The target is a helix-turn-helix transcriptional regulator from Gaiella sp.

Target sequence, possibly one domain of the protein: MTSLLAEILEGEPLTERETEILEGVAEGETAVQTGRRLYLSSETVKGYRKRVIAKLGARNAPHAVAVAIRRGLLPLSPSGMHRPIPVQIRAHAGRAERSR

Starting nanobody, numbered sequentially along the chain: QVQLVETGGGSVQAGDSLTLSCAASERIDSIDILGWYRQVPGKEREPVAALLVSSGRTNYADSVEGRFTISRDNAKNTMYLRMSSLKPEDTAVYYCAALRLGYDGIDPLYWGQGTQVTVSS

Folding the sequences together gives this model.
Amino acid sequence: MTSLLAEILEGEPLTERETEILEGVAEGETAVQTGRRLYLSSETVKGYRKRVIAKLGARNAPHAVAVAIRRGLLPLSPSGMHRPIPVQIRAHAGRAERSR
Amino acid sequence: QVQLVETGGGSVQAGDSLTLSCAASERIDSIDILGWYRQVPGKEREPVAALLVSSGRTNYADSVEGRFTISRDNAKNTMYLRMSSLKPEDTAVYYCAALRLGYDGIDPLYWGQGTQVTVSS
């Protein structure tokens, strides 16, 4: 029951392959889509995702992306992660989500 | 598939040392994490020691930290738990375990059949 096994992985550096897997999560890819891009089965991708989550001490895959960005292990992609953002303005205060 | 067989259990006195062995049917290099668990009758199986194969990093339960040492011998496909300064509360069935992470999206944990350690006061 204990997370002793997950704890032993926490803090271990990501490999190049593991970084490529996490980049897929950051881009919104499914495990199948990442597997197609990296020539891996979707089951292998899911296994890598679990390992990355444990290494970063994250709760889930989205949290792992956030942790990796905070630590400089993944860049904020100025063009590669672009998605249209619905504009819904209720206050115009120059907040961080609107200043850039 | 990995098959694990524990040996080295027995009855000892408080303060004694004992080394458990776990022979694996596959080379240990194909395993990501090696571990030892123990179970007291009527309680859940609990982890006591783990070793990350890639780096040699170890982790221990607080109750055994400083007294137990996990190690391996790749040439013999064997892992060990050296237990020193044994206490009556260390009495349990000890199981070795092996885990392969990320291989097929499943975290299989292979278990041995267990070996009894009894520590008398």

All structures and binding effects described here are computed, and none has been tested by experiment.

## Round 1: L52M, L101D, G105Q

The nanobody's Leu52 in CDR2 becomes methionine, while Leu101 and Gly105 in CDR3 turn polar. The starting design, which is the current lead, has no reliable placement on the target, so these residues have no assignable contacts.

The variant is less likely to bind, by the model. Its placement is also uncertain, leaving the loss unexplained.

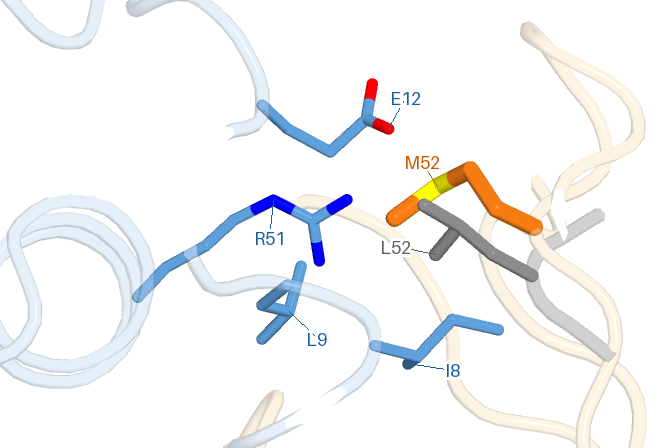
L52M near target Ile8, Leu9, Glu12 and Arg51, with the old side chain gray, the new one orange and target residues blue. These views use one predicted model apiece and draw its polar contacts as dashes; the text counts only contacts that most of the models share.

## Round 2: I33K, L52R, G105D

Charges replace the binder's Ile33 in CDR1, Leu52 and Gly105, none of which has a defined partner.

The result is a predicted loss, again without a dependable pose. Removing hydrophobic surface may hurt, but no contacts support that explanation.

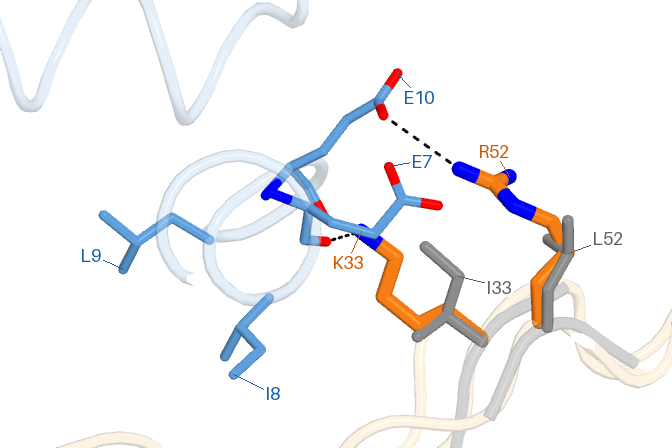
I33K and L52R near target Glu7, Ile8, Leu9 and Glu10, with the old binder overlaid on the new pose.

## Round 3: L52F, G105M

The same unplaced Leu52 and Gly105 of the binder now receive larger hydrophobic side chains.

This pair is predicted to weaken binding. The complex stays unresolved, so added nonpolar bulk here does not appear sufficient to anchor it.

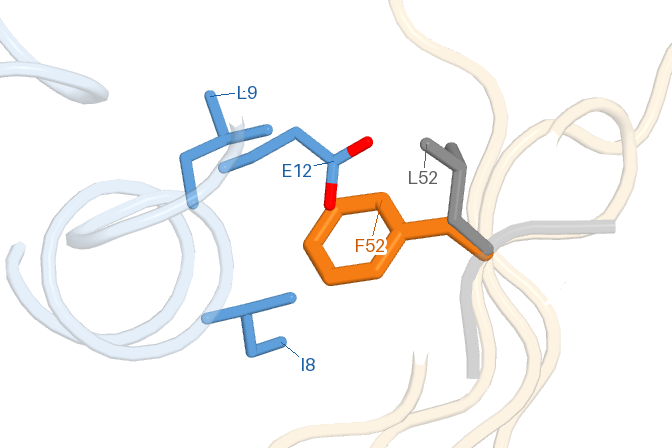
L52F near target Ile8, Leu9 and Glu12, with the old binder overlaid on the new pose.

## Round 4: R57Q, L101T, G105Y

The binder's Arg57 in CDR2 loses its charge, Leu101 becomes small and polar, and Gly105 gains an aromatic ring. Their original contacts are undefined.

The combination is computed to be unfavorable. No trustworthy interface emerges to show why, and the starting design remains the lead.

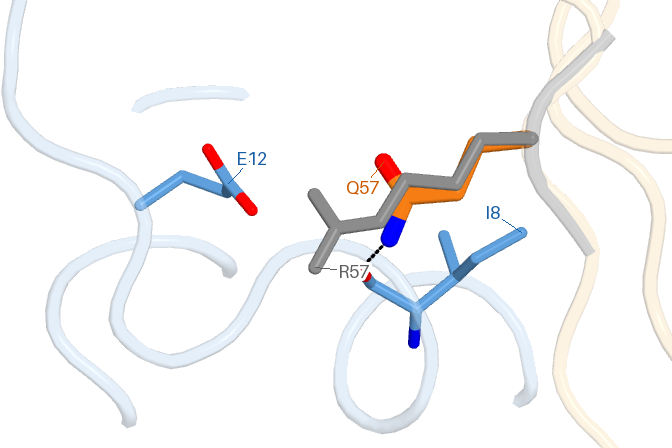
R57Q near target Ile8 and Glu12, with the old binder overlaid on the new pose.

## Round 5: R100I, D104E

In CDR3, Arg100 becomes a branched hydrophobic residue and Asp104 lengthens by one carbon. Neither has established contacts beforehand.

The model gives a predicted gain, and both mutations enter the current lead. A pose is now defined, with the binder's CDR2 against target Ile8 and Glu12 and its CDR3 along the helix bearing target Tyr48 and Arg51. Binder Glu104 only grazes target Thr44 and Tyr48, and Ile100 has no consistent partner. The benefit may therefore be indirect, perhaps through the shape or charge of the loop.

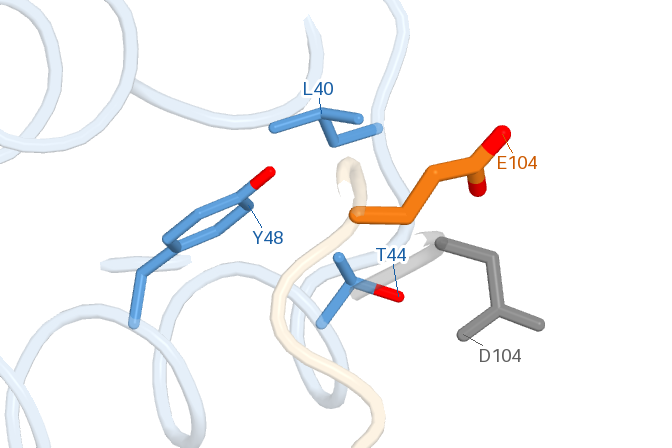
D104E near target Leu40, Thr44 and Tyr48, with the old binder overlaid on the new pose.

## Round 6: L101H, E104D

Binder Leu101, which rests against target Arg51, becomes histidine. Glu104, in light contact with target Thr44 and Tyr48, reverts to aspartate.

The change is predicted to be neutral, and the lead is unchanged. His101 finds no steady partner, but Asp104 lies against target Thr44, Gly47 and Tyr48, with a main-chain hydrogen bond to Tyr48. Binder Asp32 also forms a salt bridge with target Arg51. Since aspartate is tolerated, R100I may have mattered more in round 5, though His101 clouds the comparison.

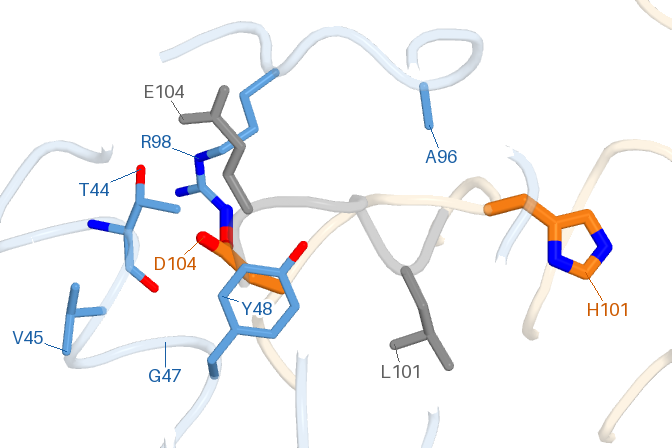
E104D and L101H with target Thr44, Val45, Gly47 and Tyr48, the old binder overlaid on the new pose.

## Round 7: S54R, R57Y, E104F

Binder Ser54 brushes target Glu12, and Glu104 brushes target Thr44 and Tyr48. Binder Arg57 hydrogen-bonds to the backbone of target Glu7, Ile8 and Glu10, leans on Ile8 and forms a salt bridge with Glu12. Serine becomes arginine, and the other two become aromatic.

These mutations are predicted to be deleterious, and the pose becomes uncertain. Losing Arg57 is a plausible cause, since tyrosine cannot reproduce a guanidinium group's charge and spread of hydrogen-bond donors. An arginine at 54 does not appear to compensate.

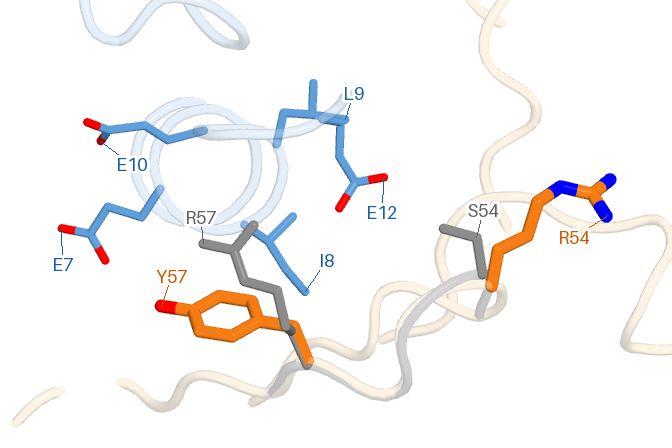
R57Y and S54R near target Glu7, Ile8, Glu10 and Glu12, with the variant overlaid on the earlier pose.

## Round 8: R57W, G102L, L109F

Tryptophan replaces binder Arg57, the partner of the target's Glu7 to Glu12 stretch. In CDR3, Gly102, whose backbone hydrogen-bonds to target Arg51, becomes leucine, and Leu109, which has no regular contact, becomes phenylalanine.

A large predicted loss follows, with no credible placement. Tryptophan would give up much of the arginine's polar network, and leucine may restrict a backbone turn that glycine allows. Their contributions cannot be separated.

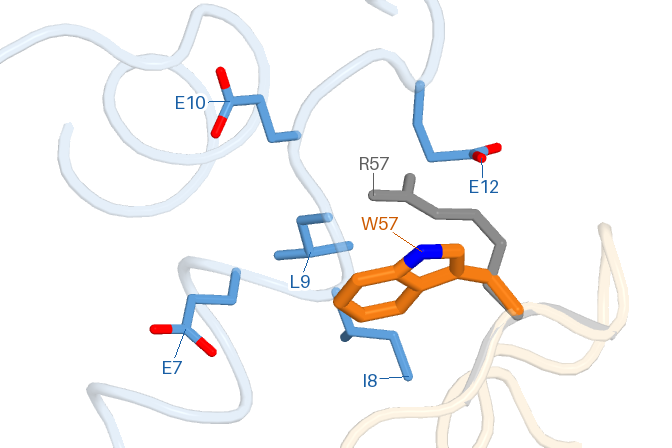
R57W near target Glu7, Ile8, Glu10 and Glu12, with the variant overlaid on the earlier pose.

## Round 9: L101I, Y103S

Binder Leu101, against target Arg51, changes to its isomer. Tyr103, whose backbone hydrogen-bonds to target Tyr48, shrinks to serine.

By the model, binding is about as likely as before, so neither is kept. Ile101 has no lasting contact, Ser103 skims target Gly47, and binder Asp32 again pairs with target Arg51. That salt bridge may offset the losses, and the aromatic ring at 103 seems dispensable.

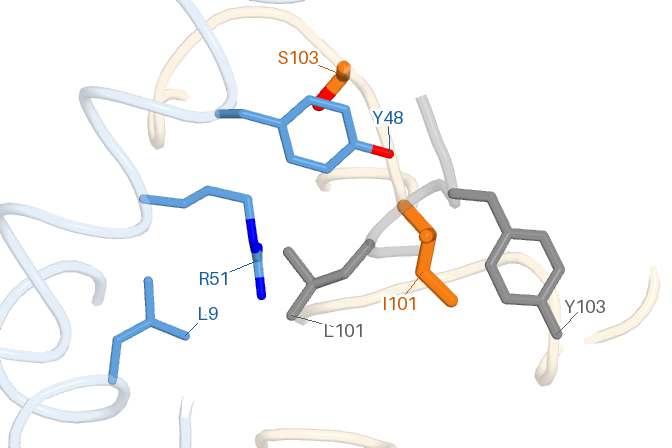
L101I and Y103S near target Leu9, Tyr48 and Arg51.

## Round 10: L52Y, E104Q

Binder Leu52, nestled against target Ile8 and Glu12, becomes tyrosine. Glu104, at the fringe of target Thr44 and Tyr48, loses its charge.

The pair is predicted to weaken binding sharply, and the pose is no longer reliable. A ring may be too bulky beside target Ile8, although an effect of the glutamine cannot be excluded.

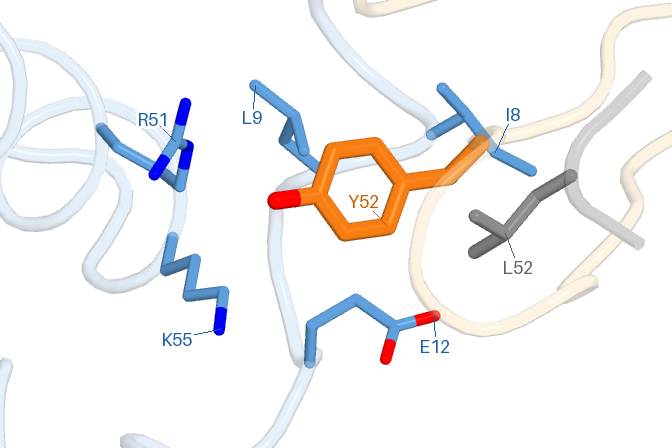
L52Y near target Ile8, Leu9, Glu12, Arg51 and Lys55.

## Round 11: E104R, L109D

Binder Glu104, lightly touching target Thr44 and Tyr48, reverses its charge. Leu109, without a steady partner, becomes acidic.

The computed effect is neutral, and the lead stands. Arg104 makes glancing contact with target Gly47 and Lys50, while Asp109 remains unengaged. Position 104 apparently needs no negative charge, which points toward the tyrosine as the problem in round 10.

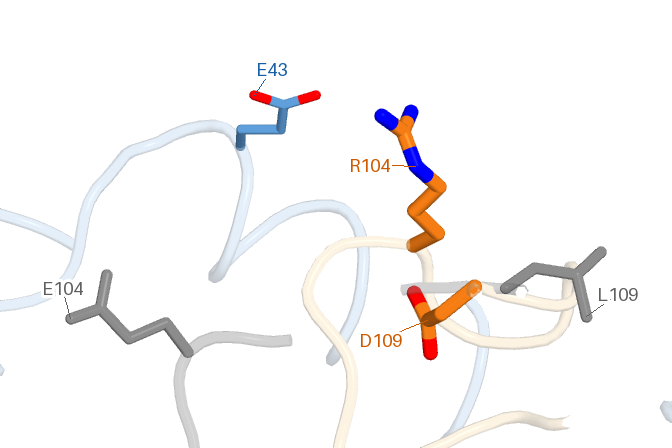
E104R and L109D with target Glu43, the old binder overlaid on the new pose.

## Round 12: L52A, N59L, G105L

Binder Leu52, against target Ile8 and Glu12, is trimmed to alanine. Leucines replace Asn59 in CDR2, which contacts target Leu4 and hydrogen-bonds to Glu7, and Gly105, which skims target Thr44, Gly47, Tyr48 and Arg51.

There is no clear predicted gain or loss, and the set is dropped. The pose shifts: Ala52 keeps the leucine's partners, Leu59 lies against target Leu4, Glu7 and Ile8, and Leu105 grazes target Lys50. Binder Ala50 settles onto target Leu4 and Ile8, and Asp32 pairs with target Arg51, but Arg57 loses its bond to the target's Glu10 backbone. New packing seems to balance lost hydrogen bonds.

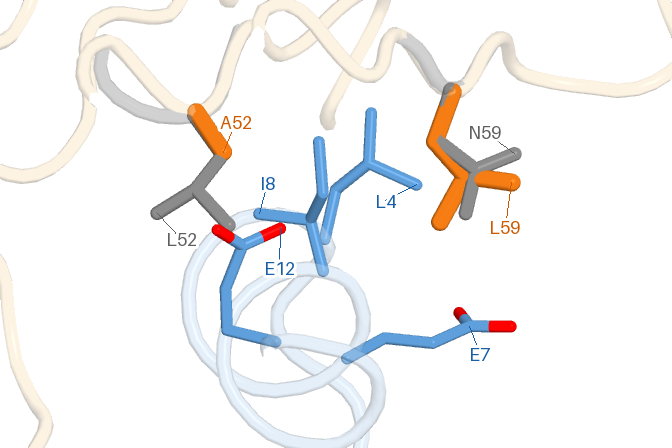
N59L and L52A near target Leu4, Glu7, Ile8 and Glu12, with the old binder overlaid on the new pose.

## Round 13: I33F, L101V

Binder Ile33, in contact with target Leu5 and Leu9, becomes aromatic. Leu101, against target Arg51, shortens to valine.

Predicted binding is essentially unchanged, so the lead stays. Phe33 retains only target Leu5, and Val101 has no stable contact. Binder Leu52 now reaches target Leu9, Ala50 meets target Leu4, and the salt bridge from Asp32 to target Arg51 returns. Contacts appear to be redistributed with no net benefit.

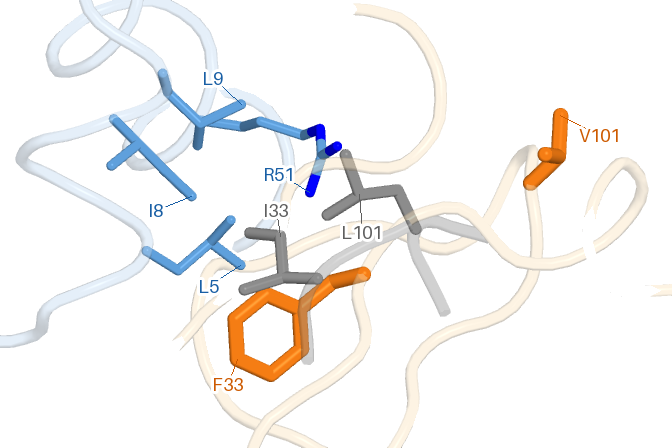
I33F and L101V near target Leu5, Ile8, Leu9 and Arg51.

## Round 14: I33L, L52I, Y103S

Binder Ile33, on target Leu5 and Leu9, and Leu52, on target Ile8 and Glu12, swap identities. Tyr103, backbone-bonded to target Tyr48, becomes serine.

The variant is far less likely to bind, by the model, and cannot be placed with confidence. Y103S was tolerated in round 9, so suspicion falls on the swaps. Moving a branch point may spoil the fit on the target's first helix even when hydrophobicity is preserved.

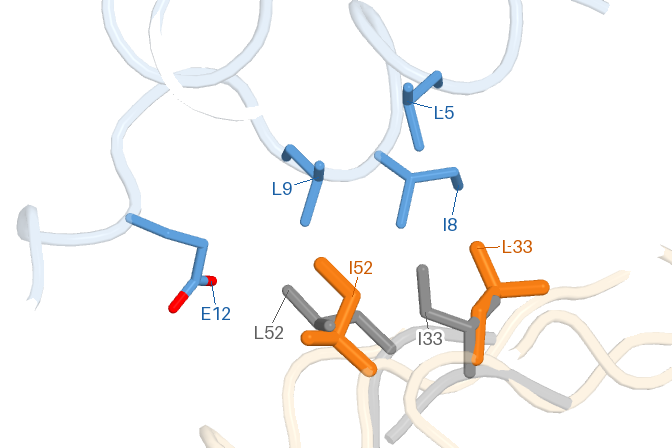
L52I and I33L near target Leu5, Ile8, Leu9 and Glu12.

## Round 15: L51F, L52D

In CDR2, Leu51, which just reaches target Ile8, becomes phenylalanine. Leu52, against target Ile8 and Glu12, becomes aspartate.

The mutations are computed to be unfavorable, leaving no well-defined pose. A carboxylate between a hydrophobic residue and a glutamate would be poorly solvated and repelled, and the new ring could also disturb the loop.

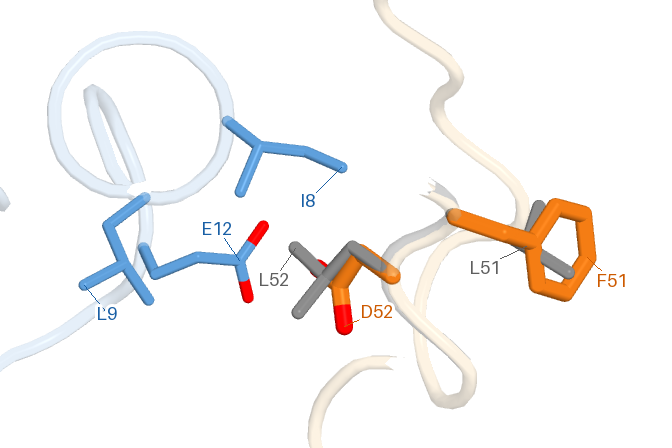
L52D and L51F near target Ile8, Leu9 and Glu12, with the variant overlaid on the earlier pose.

## Round 16: R57Y, L101I, Y103F

Binder Arg57, bonded to the target backbone and Glu12, becomes tyrosine. Leu101, on target Arg51, becomes isoleucine, and Tyr103, backbone-bonded to target Tyr48, loses its hydroxyl.

This is a predicted loss, with an uncertain placement. Round 9 tolerated L101I alongside a more drastic change at 103, so removal of Arg57 is the likeliest cause.

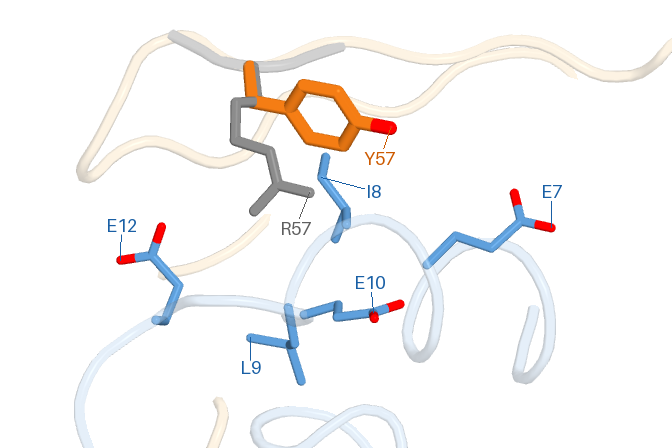
R57Y near target Glu7, Ile8, Glu10 and Glu12, with the variant overlaid on the earlier pose.

## Round 17: A50F, L52N

In CDR2, Ala50, in slight contact with target Leu4 and Ile8, grows to phenylalanine. Leu52, against target Ile8 and Glu12, becomes asparagine.

Together they are predicted to strengthen binding, and both join the current lead. Phe50 covers target Leu4, Leu5 and Ile8. Asn52 stays against target Ile8 while hydrogen-bonding to its backbone and to Glu12. Binder Ser54 gains a hydrogen bond to target Glu12, and Asn59 gains one to the target's Leu4 backbone. Binder Ile33 loses target Leu5, and Arg57 loses its salt bridge.

The ring probably buries hydrophobic surface that alanine left open, while the neutral amide can donate hydrogen bonds that the aspartate of round 15 could not.

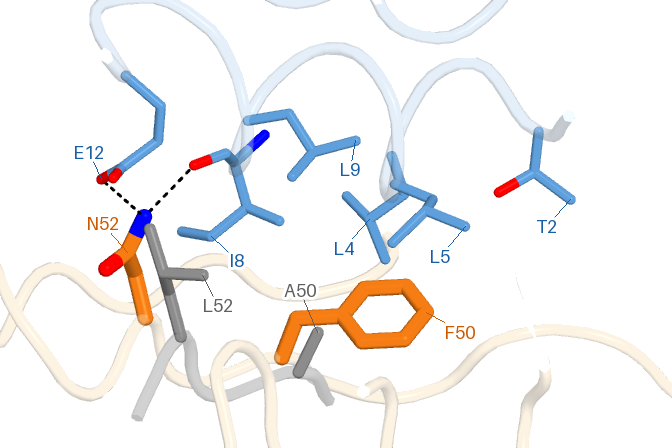
L52N and A50F near target Leu4, Leu5, Ile8, Leu9 and Glu12.

## Round 18: L34M, F50A

Leu34 in CDR1, with no consistent target contact, becomes methionine. Binder Phe50, on target Leu4, Leu5 and Ile8, returns to alanine.

The change is predicted to be strongly deleterious, and the pose dissolves into uncertainty. With Asn52 still present, this suggests that the lead depends on the phenylalanine's packing, although Met34 could contribute by disturbing the nanobody itself.

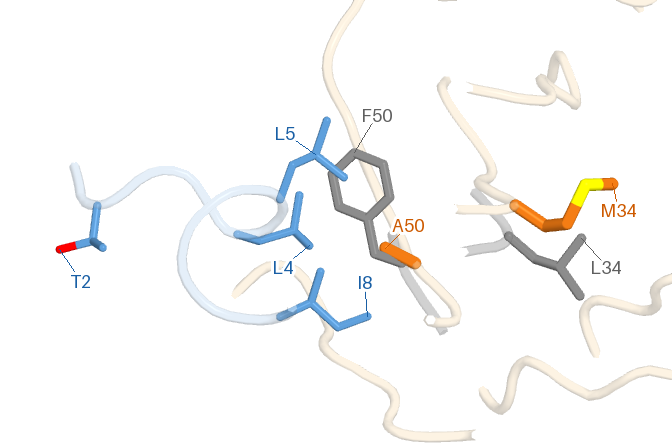
F50A and L34M near target Thr2, Leu4, Leu5 and Ile8.

## Round 19: L101H, Y103G, I106L

In CDR3, Leu101, now against target Leu9 and Arg51, becomes histidine. Tyr103, backbone-bonded to target Tyr48, becomes glycine, and Ile106, grazing target Thr44 and Arg51, becomes leucine.

The variant is more likely to bind, by the model, and takes the lead. His101 only brushes target Thr15, Gly103 hydrogen-bonds through its backbone to target Arg51, and Leu106 rests on target Lys50. Binder Leu99 takes over the contacts with target Leu9 and Arg51, Ile33 regains target Leu5, and Asp107 loses a salt bridge to target Arg51. Glycine may let the loop wrap its backbone around that arginine, but no single mutation can be credited.

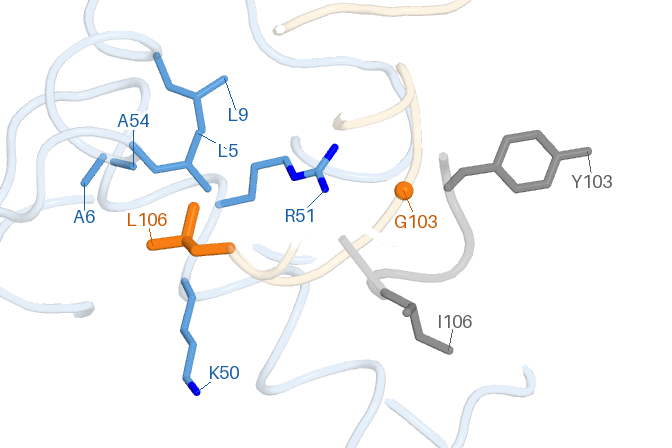
I106L and Y103G near target Leu5, Leu9, Lys50, Arg51 and Ala54, with the old binder overlaid on the new pose.

## The best design

The round 19 design is the best overall, carrying A50F, L52N, R100I, L101H, Y103G, D104E and I106L. It represents a large predicted gain over the start, with moderate confidence in the modeled interface.

Final sequence: QVQLVETGGGSVQAGDSLTLSCAASERIDSIDILGWYRQVPGKEREPVAFLNVSSGRTNYADSVEGRFTISRDNAKNTMYLRMSSLKPEDTAVYYCAALIHGGEGLDPLYWGQGTQVTVSS

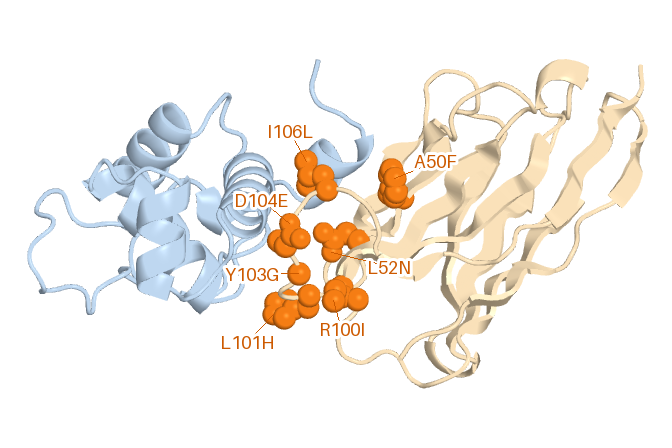
The final complex, with the target pale blue, the binder pale orange and side chains that differ from the start as orange spheres.

## What the target wants

The predictions favor hydrophobic cover for target Leu4, Leu5, Ile8 and Leu9. The binder supplies it with an aromatic Phe50 and aliphatic Ile33 and Leu99, helped by framework Pro47.

Beside this patch, they favor hydrogen-bond donors for the target's exposed backbone and glutamates. Binder Asn52 and Ser54 serve target Glu12, Asn52 and Arg57 meet the backbone of target Ile8, and Arg57 also reaches that of Glu10. Binder Asn59 bonds to target Glu7 and the Leu4 backbone.

On the helix spanning target Thr44 to Arg51, the preference appears to be for a flexible, closely fitting CDR3. The backbones of binder Ile100, Gly103, Glu104 and Gly105 engage target Arg51, while Gly102 bonds to target Tyr48 and Gly105 to target Gly47. Leu106 adds nonpolar contact with target Lys50. Several side chains are tolerated at binder positions 101 and 104.

The predictions argue against replacing binder Arg57, shrinking Phe50, adding bulk at Gly102, or placing an aromatic, charged or beta-branched residue at 52. Each was tried only alongside other mutations, so these cautions remain inferences.